# A nanobody against PTS sugar transporter subunit IIA

The target was PTS sugar transporter subunit IIA from Bacillaceae.

Target sequence: MMKRKKAQVCIHSPISGEIIPLDSVPDPVFSRKVFGEGLAIIPVNGDIYAPITGTVLQISEAKHSIAIMTEEGLEVLLQLGLETEELNGEGFHILVKPGEKIHARDHIGIFNLSILEERGKEIISVLVFPNLEDKDGEIMVKGFGEVRAGLEIASINYDNK

Starting nanobody, numbered sequentially along the chain: QVQLVESGGGLVQAGGSLRLSCAASGFTSDPYAMYWYRQAPGKEREWVAAIYVVLDVTRYADSVKGRFTISRDNAKNTVYLQMNSLKPEDTAVYYCNVRVLESRAGLQFYWGQGTQVTVSA

This is the structural model for those sequences.
Amino acid sequence: MMKRKKAQVCIHSPISGEIIPLDSVPDPVFSRKVFGEGLAIIPVNGDIYAPITGTVLQISEAKHSIAIMTEEGLEVLLQLGLETEELNGEGFHILVKPGEKIHARDHIGIFNLSILEERGKEIISVLVFPNLEDKDGEIMVKGFGEVRAGLEIASINYDNK
Amino acid sequence: QVQLVESGGGLVQAGGSLRLSCAASGFTSDPYAMYWYRQAPGKEREWVAAIYVVLDVTRYADSVKGRFTISRDNAKNTVYLQMNSLKPEDTAVYYCNVRVLESRAGLQFYWGQGTQVTVSA
């Protein structure tokens, strides 16, 4: 009998705000799930918390995207706002660095919603799981609507490959 | 312009070995991960192996563990797949995939055009 390892992981909201389906995001790259399944958040403030326990893989030079990997190999991408790379890091303050181990609900940064709005940028942020399909995984959303950062908003079940 | 060029595919007898290479160029930011995928005739593309640059960690699909080794050249954006103890079931087109958080575009996935591996009985 082949031994299959199943894993379940809880996803915590990285940002206080409104959880909406990814297909409602006004960006076809995300709404058509080019980078995989996920959720979107309409933020009420700019404090950013780790959605999951893992290690930071990369932070974009413009400070608008963070990639994380869990110990079991699940990749997690958080993108702050849409088309925000043009800000060149203005309004973003990320408190973690590549290689750093972080725990779910740790405070990992801040982004300034007023600056994004002043520059005409969409503040909707996205949380996606780019290798979930490779793991035969699925996301189970607990509900849409208003949440505080750190609330469990979803769980992911997958093969641990 | 980003380019991924795979090489090293070919025909080999079962039990044999091949080494695939993927030369990556044109990046403005270093990739965080480099991958091999494969697609056999009539089947969906499947993940084979990954190497995570910052963590220096490798991961493998169960079907290839112990037989395949992913590695990279630290001085170049080149990733390798050493394939040993090849089986007819390993017959597929093998694709290189690179993931990067680019400073202007955010998350980007880049794919090579693939290299054929055929394992005969």

All structures and binding changes described here were computed predictions, not laboratory measurements.

## CDR1 and the tip of CDR3

The first mutant had histidine in place of Tyr32 in CDR1 and aspartate in place of Arg104 in CDR3. Predicted binding was far weaker. Tyr32 had rested against the target's Leu57, Gln58 and Ala67, and Arg104 against its Glu85. No reliable pose emerged, so lost aromatic packing and repulsion from Glu85 remained only possible causes.

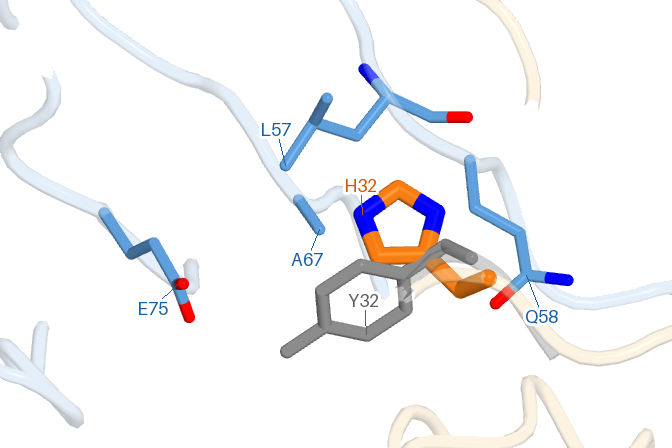
Histidine in place of Tyr32, overlaid on the parent's pose near target Leu57, Gln58, Ala67 and Glu75, with the old side chain gray, the new one orange and target residues blue. The close-ups each come from a single predicted structure, whose polar contacts are dashed; the discussion ignores those that don't recur across predictions.

Arginine in place of Tyr32, with leucine in place of Ser103 in CDR3, also gave a much poorer predicted binder. Ser103 had touched the target's Glu61, but this mutant could not be placed with confidence. Both failures were consistent with a need for tyrosine at position 32, though neither isolated it.

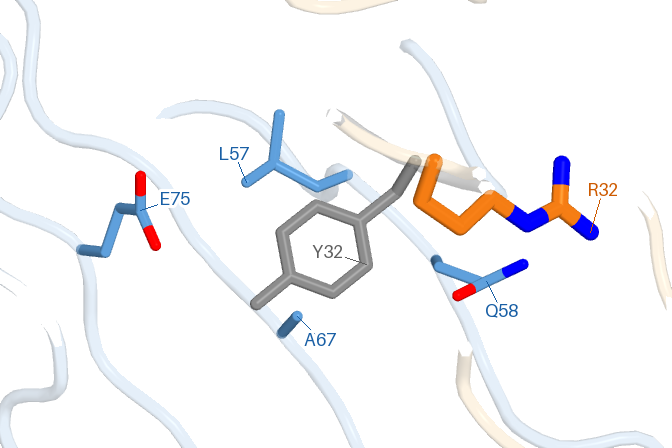
Arginine in place of Tyr32, overlaid on the parent's pose near target Leu57, Gln58, Ala67 and Glu75.

## CDR2 and the surface around target Ser65

Isoleucine in place of both Val54 and Leu55 in CDR2 was expected to enhance affinity. Ile54 kept the contact with target Pro98 and added Gln58, while Ile55 stayed on Leu57 and traded Thr55 for Pro98 and Gly99. Better nonpolar packing may have outweighed the loss of some contacts at binder Leu101, including its backbone hydrogen bond. This mutant became the parent.

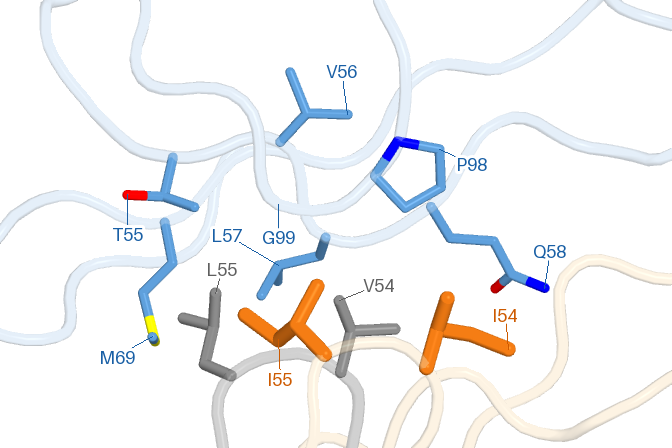
Isoleucine in place of Val54 and Leu55, near target Thr55, Leu57, Gln58, Pro98 and Gly99.

With asparagine in place of Asp30 in CDR1 and tyrosine in place of Leu101 in CDR3, predicted binding was weaker. Position 30 lost its faint contact with target Gln58. Leucine had packed against target Gln58, Ser60, Ser65 and Leu77; tyrosine hydrogen-bonded to Ser65 but left Gln58, and binder Tyr32 slipped off Leu57. The ring may have fitted poorly.

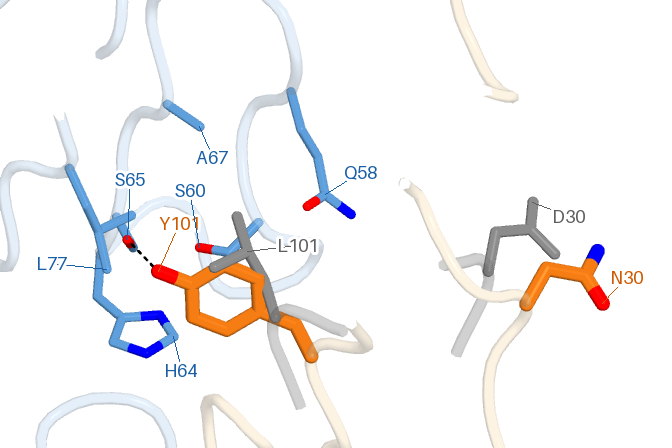
Tyrosine in place of Leu101 and asparagine in place of Asp30, near target Gln58, Ser60, Ser65 and Leu77.

Glutamine in place of Ile55, together with serine in place of Leu101, was expected to reduce affinity. Gln55 hydrogen-bonded to the target backbone at Val56 and Leu57 but gave up Pro98 and Gly99, and the small Ser101 reached only Ser60. The new polar contacts, including a salt bridge from binder Arg104 to target Asp27, apparently could not replace the lost packing.

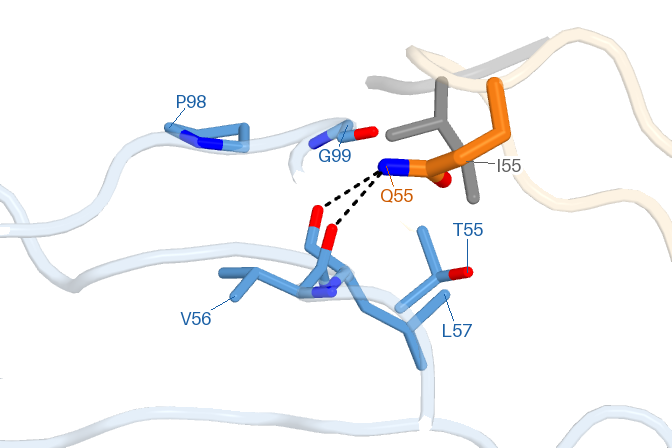
Glutamine in place of Ile55, near target Val56, Leu57, Pro98 and Gly99.

The mutant with proline in place of Ser29 in CDR1 and methionine in place of Leu101 was a far poorer predicted binder. Position 29 lost a marginal contact with target Glu61, while Met101 exchanged Leu77 for Ile66 and Ala67. These modest shifts did not explain so large a drop.

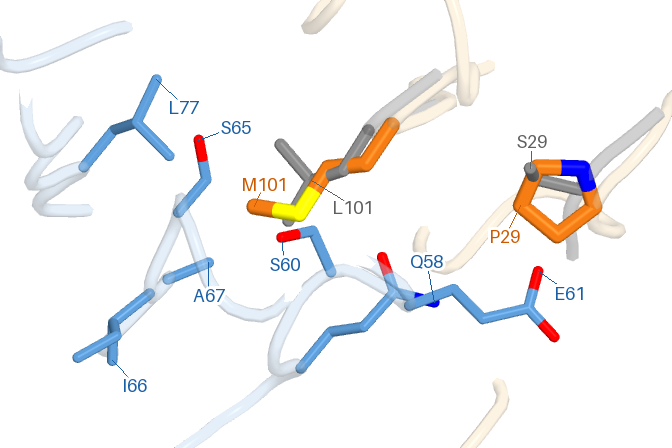
Methionine in place of Leu101 and proline in place of Ser29, near target Glu61, Ile66, Ala67 and Leu77.

## The target's acidic side chains

Lysine in place of Arg99 in CDR3 weakened predicted binding. Arginine had formed salt bridges with target Glu75 and Asp134, whereas lysine held only Glu75. Since the charge was unchanged, the difference probably lay in arginine's broad guanidinium group, which can engage acids on different sides.

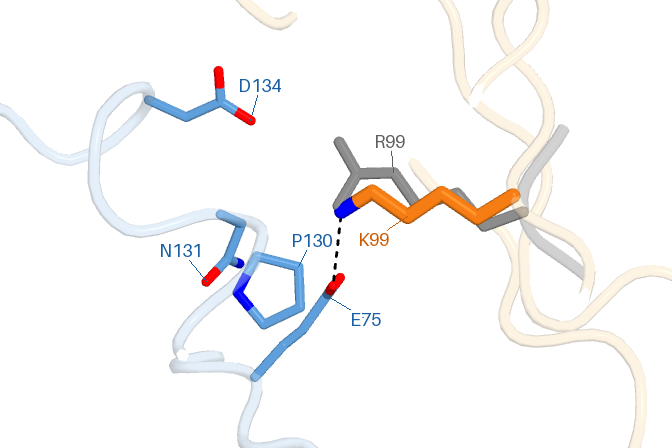
Lysine in place of Arg99, near target Glu75 and Asp134.

Lysine in place of Glu102 in CDR3 was expected to reduce affinity sharply. The glutamate had only grazed target His64, while the lysine packed against Glu85 and formed a salt bridge with it. The contacts did not account for the loss, a reminder that a new ion pair guarantees nothing.

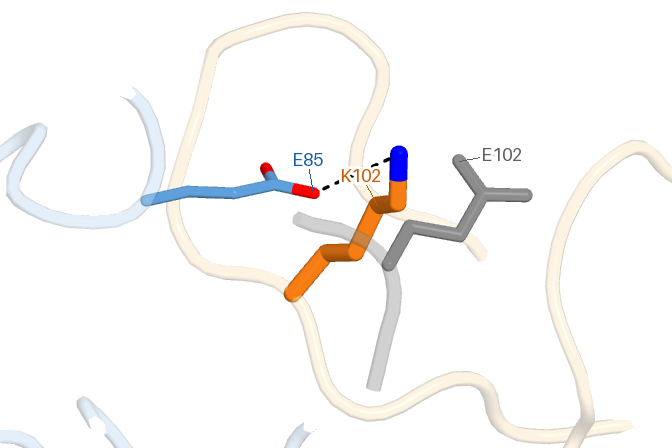
Lysine in place of Glu102, near target Glu85.

Predicted binding was also much weaker with aspartate in place of Arg99 and lysine in place of Arg104, and no dependable pose was found. Arg104 had only brushed target Glu85 in this parent. The likelier cause was position 99, where a negative charge replaced the partner of target Glu75 and Asp134.

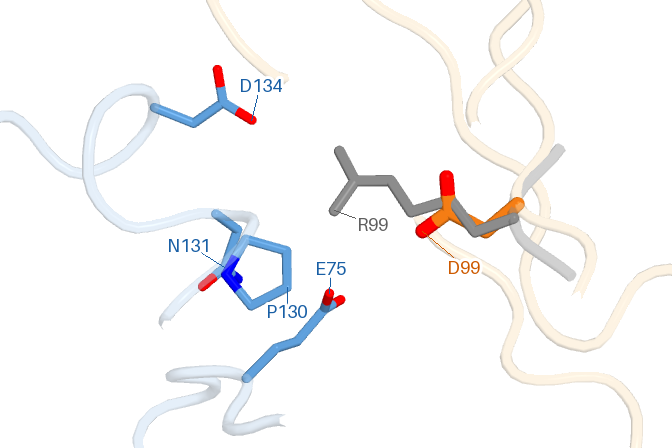
Aspartate in place of Arg99, near target Glu75 and Asp134.

Lysine in place of Tyr35 in CDR1 produced a better predicted binder. Tyrosine's hydrogen bond to target Glu75 became a salt bridge. An existing polar contact had gained a complementary charge, which plausibly explained the improvement. This mutant became the parent.

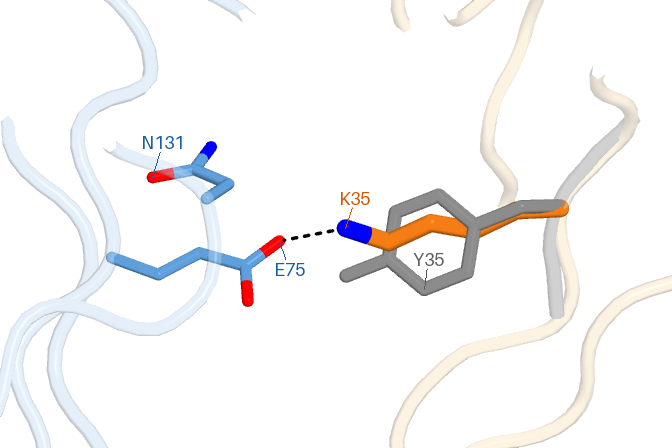
Lysine in place of Tyr35, near target Glu75 and Asn131.

## CDR2 and CDR3 on either side of target Gln58

With proline in place of Ile55 and asparagine in place of Arg104, predicted binding was stronger. Position 55 moved from target Leu57 and Pro98 to Thr55, and position 104 nearly let go of Glu85. Binder Asp30 and Leu101 regained backbone hydrogen bonds to target Gln58, although Ile54 and Arg59 lost some contacts. The loops may have settled more favorably, but neither mutation could be credited alone. Both were carried into the new parent.

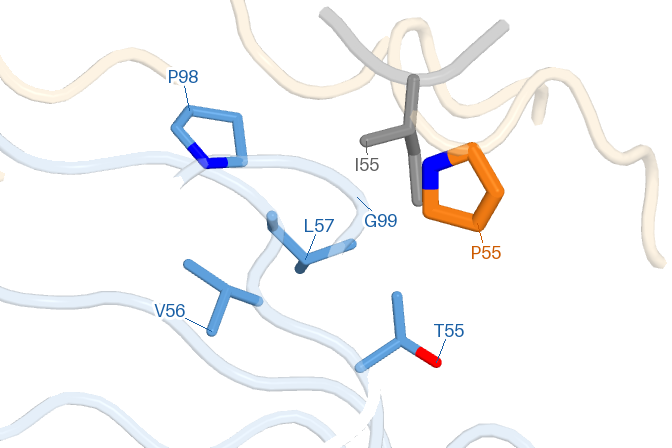
Proline in place of Ile55, near target Thr55, Leu57 and Pro98.

Tyrosine in place of Leu101, this time alone, gave a far poorer predicted binder. Leucine had hydrogen-bonded through its backbone to target Gln58 and nestled among Ile59, Ser60, Ser65, Ile66, Ala67 and Leu77. The mutant had no trustworthy pose, suggesting that this site accommodated a large ring badly.

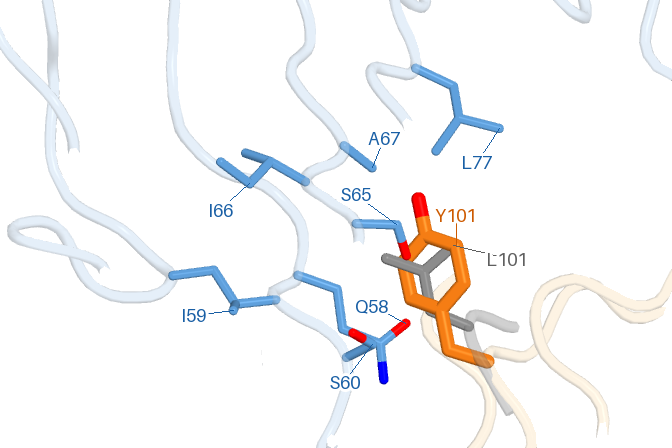
Tyrosine in place of Leu101, near target Gln58, Ser60, Ser65, Ala67 and Leu77.

Methionine in place of Gln108 in CDR3 left predicted binding essentially unchanged, and the parent was retained. Both side chains only skimmed target Phe35, so the added hydrophobicity probably had little surface to act on.

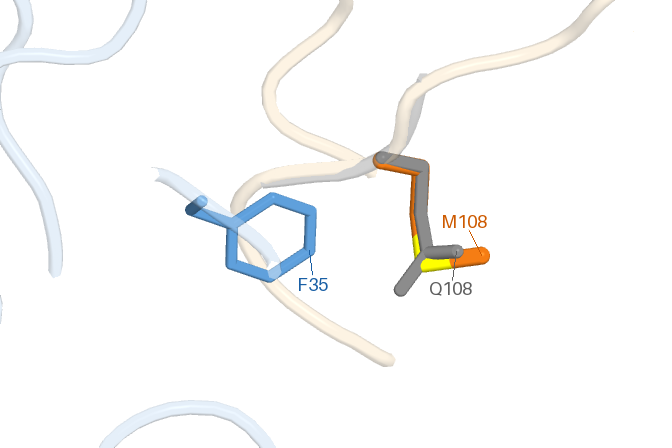
Methionine in place of Gln108, near target Phe35.

Isoleucine in place of Leu101 made little difference to expected affinity and was not kept. It preserved the backbone hydrogen bond to target Gln58 and the packing on Ser60, Ser65 and Leu77, while losing Ile59, Ile66 and Ala67. A branched aliphatic side chain of the same size apparently sufficed.

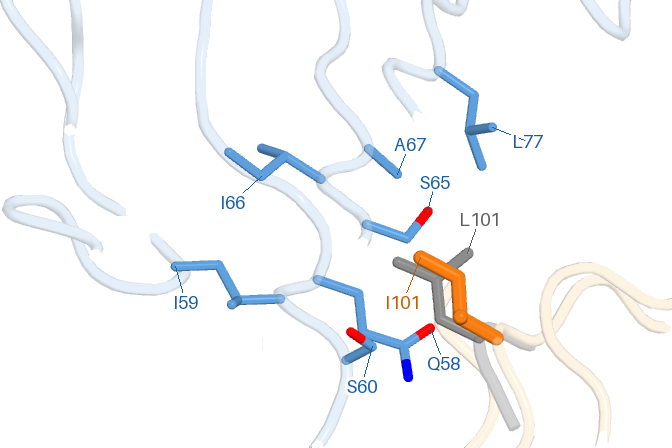
Isoleucine in place of Leu101, near target Gln58, Ile59, Ser60, Ser65, Ile66, Ala67 and Leu77.

Tryptophan in place of both Tyr52 in CDR2 and Leu101 made predicted binding far weaker. Tyr52 had packed against target Leu57 and Met69 and hydrogen-bonded to Glu75. The mutant's pose was too uncertain to read. Crowding at position 101 would agree with the tyrosine results, but losing the Tyr52 hydroxyl could also have mattered.

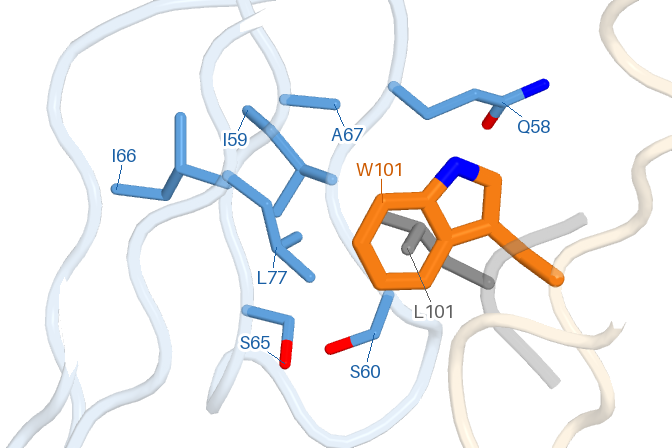
Tryptophan in place of Leu101, near target Gln58, Ser60, Ser65, Ala67 and Leu77.

Valine in place of Ile54, with leucine in place of Arg59 in CDR2, was an about equally good predicted binder and was not adopted. Valine still touched target Pro98. Leu59 lost arginine's hydrogen bond to the target's Glu71 backbone and only just reached Met69 and Gly73, while binder Pro55 gained contact with Met69. This edge of the interface seemed tolerant.

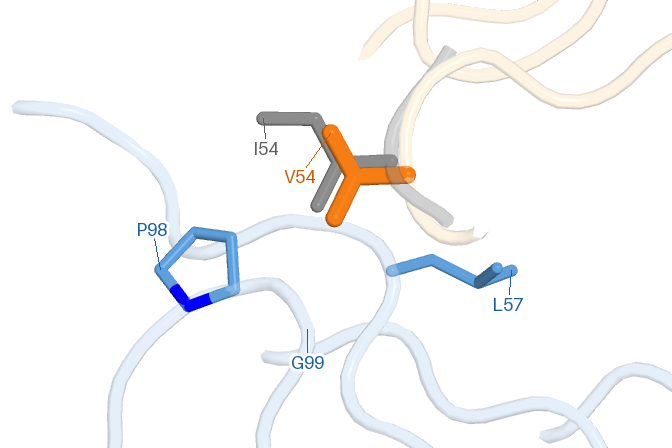
Valine in place of Ile54, near target Leu57, Pro98 and Gly99.

## The whole interface

The best design carried lysine in place of Tyr35, isoleucine in place of Val54, proline in place of Leu55 and asparagine in place of Arg104. Its predicted binding was far stronger than the starting nanobody's, and its modelled interface was confident.

Final sequence: QVQLVESGGGLVQAGGSLRLSCAASGFTSDPYAMKWYRQAPGKEREWVAAIYVIPDVTRYADSVKGRFTISRDNAKNTVYLQMNSLKPEDTAVYYCNVRVLESNAGLQFYWGQGTQVTVSA

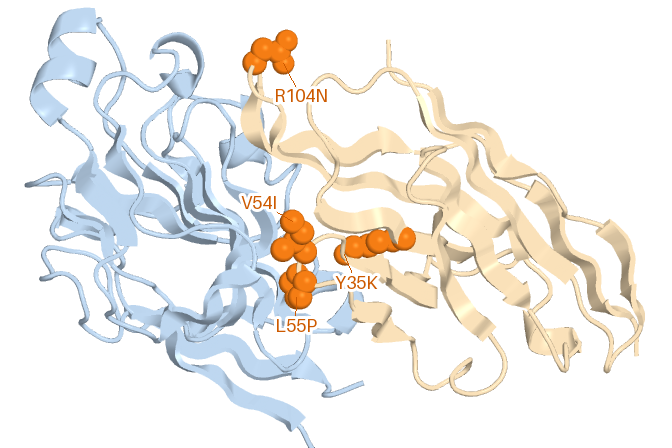
The final complex, with the target pale blue, the binder pale orange and side chains that differ from the start as orange spheres.

The predictions favored positive charge and hydrogen-bond donors around target Glu75, supplied by binder Lys35, Arg99, Tyr32 and Tyr52. Arginine was preferred to lysine at position 99. They also favored leucine or isoleucine at binder position 101, packed near target Ser65 and Leu77 with its backbone bonded to Gln58.

Nonpolar side chains at binder positions 54 and 55 suited the surface around target Pro98 and Thr55. Binder Leu107 and Phe109 covered target Phe35 and Pro130, and framework Tyr37 and Trp47 met Asp134, although these positions were never varied.

The predictions argued against tyrosine at binder position 101 and lysine at 102. Less certainly, because other mutations came with them, they disfavored replacing Tyr32 or Tyr52, an acid at 99, and serine, methionine or tryptophan at 101.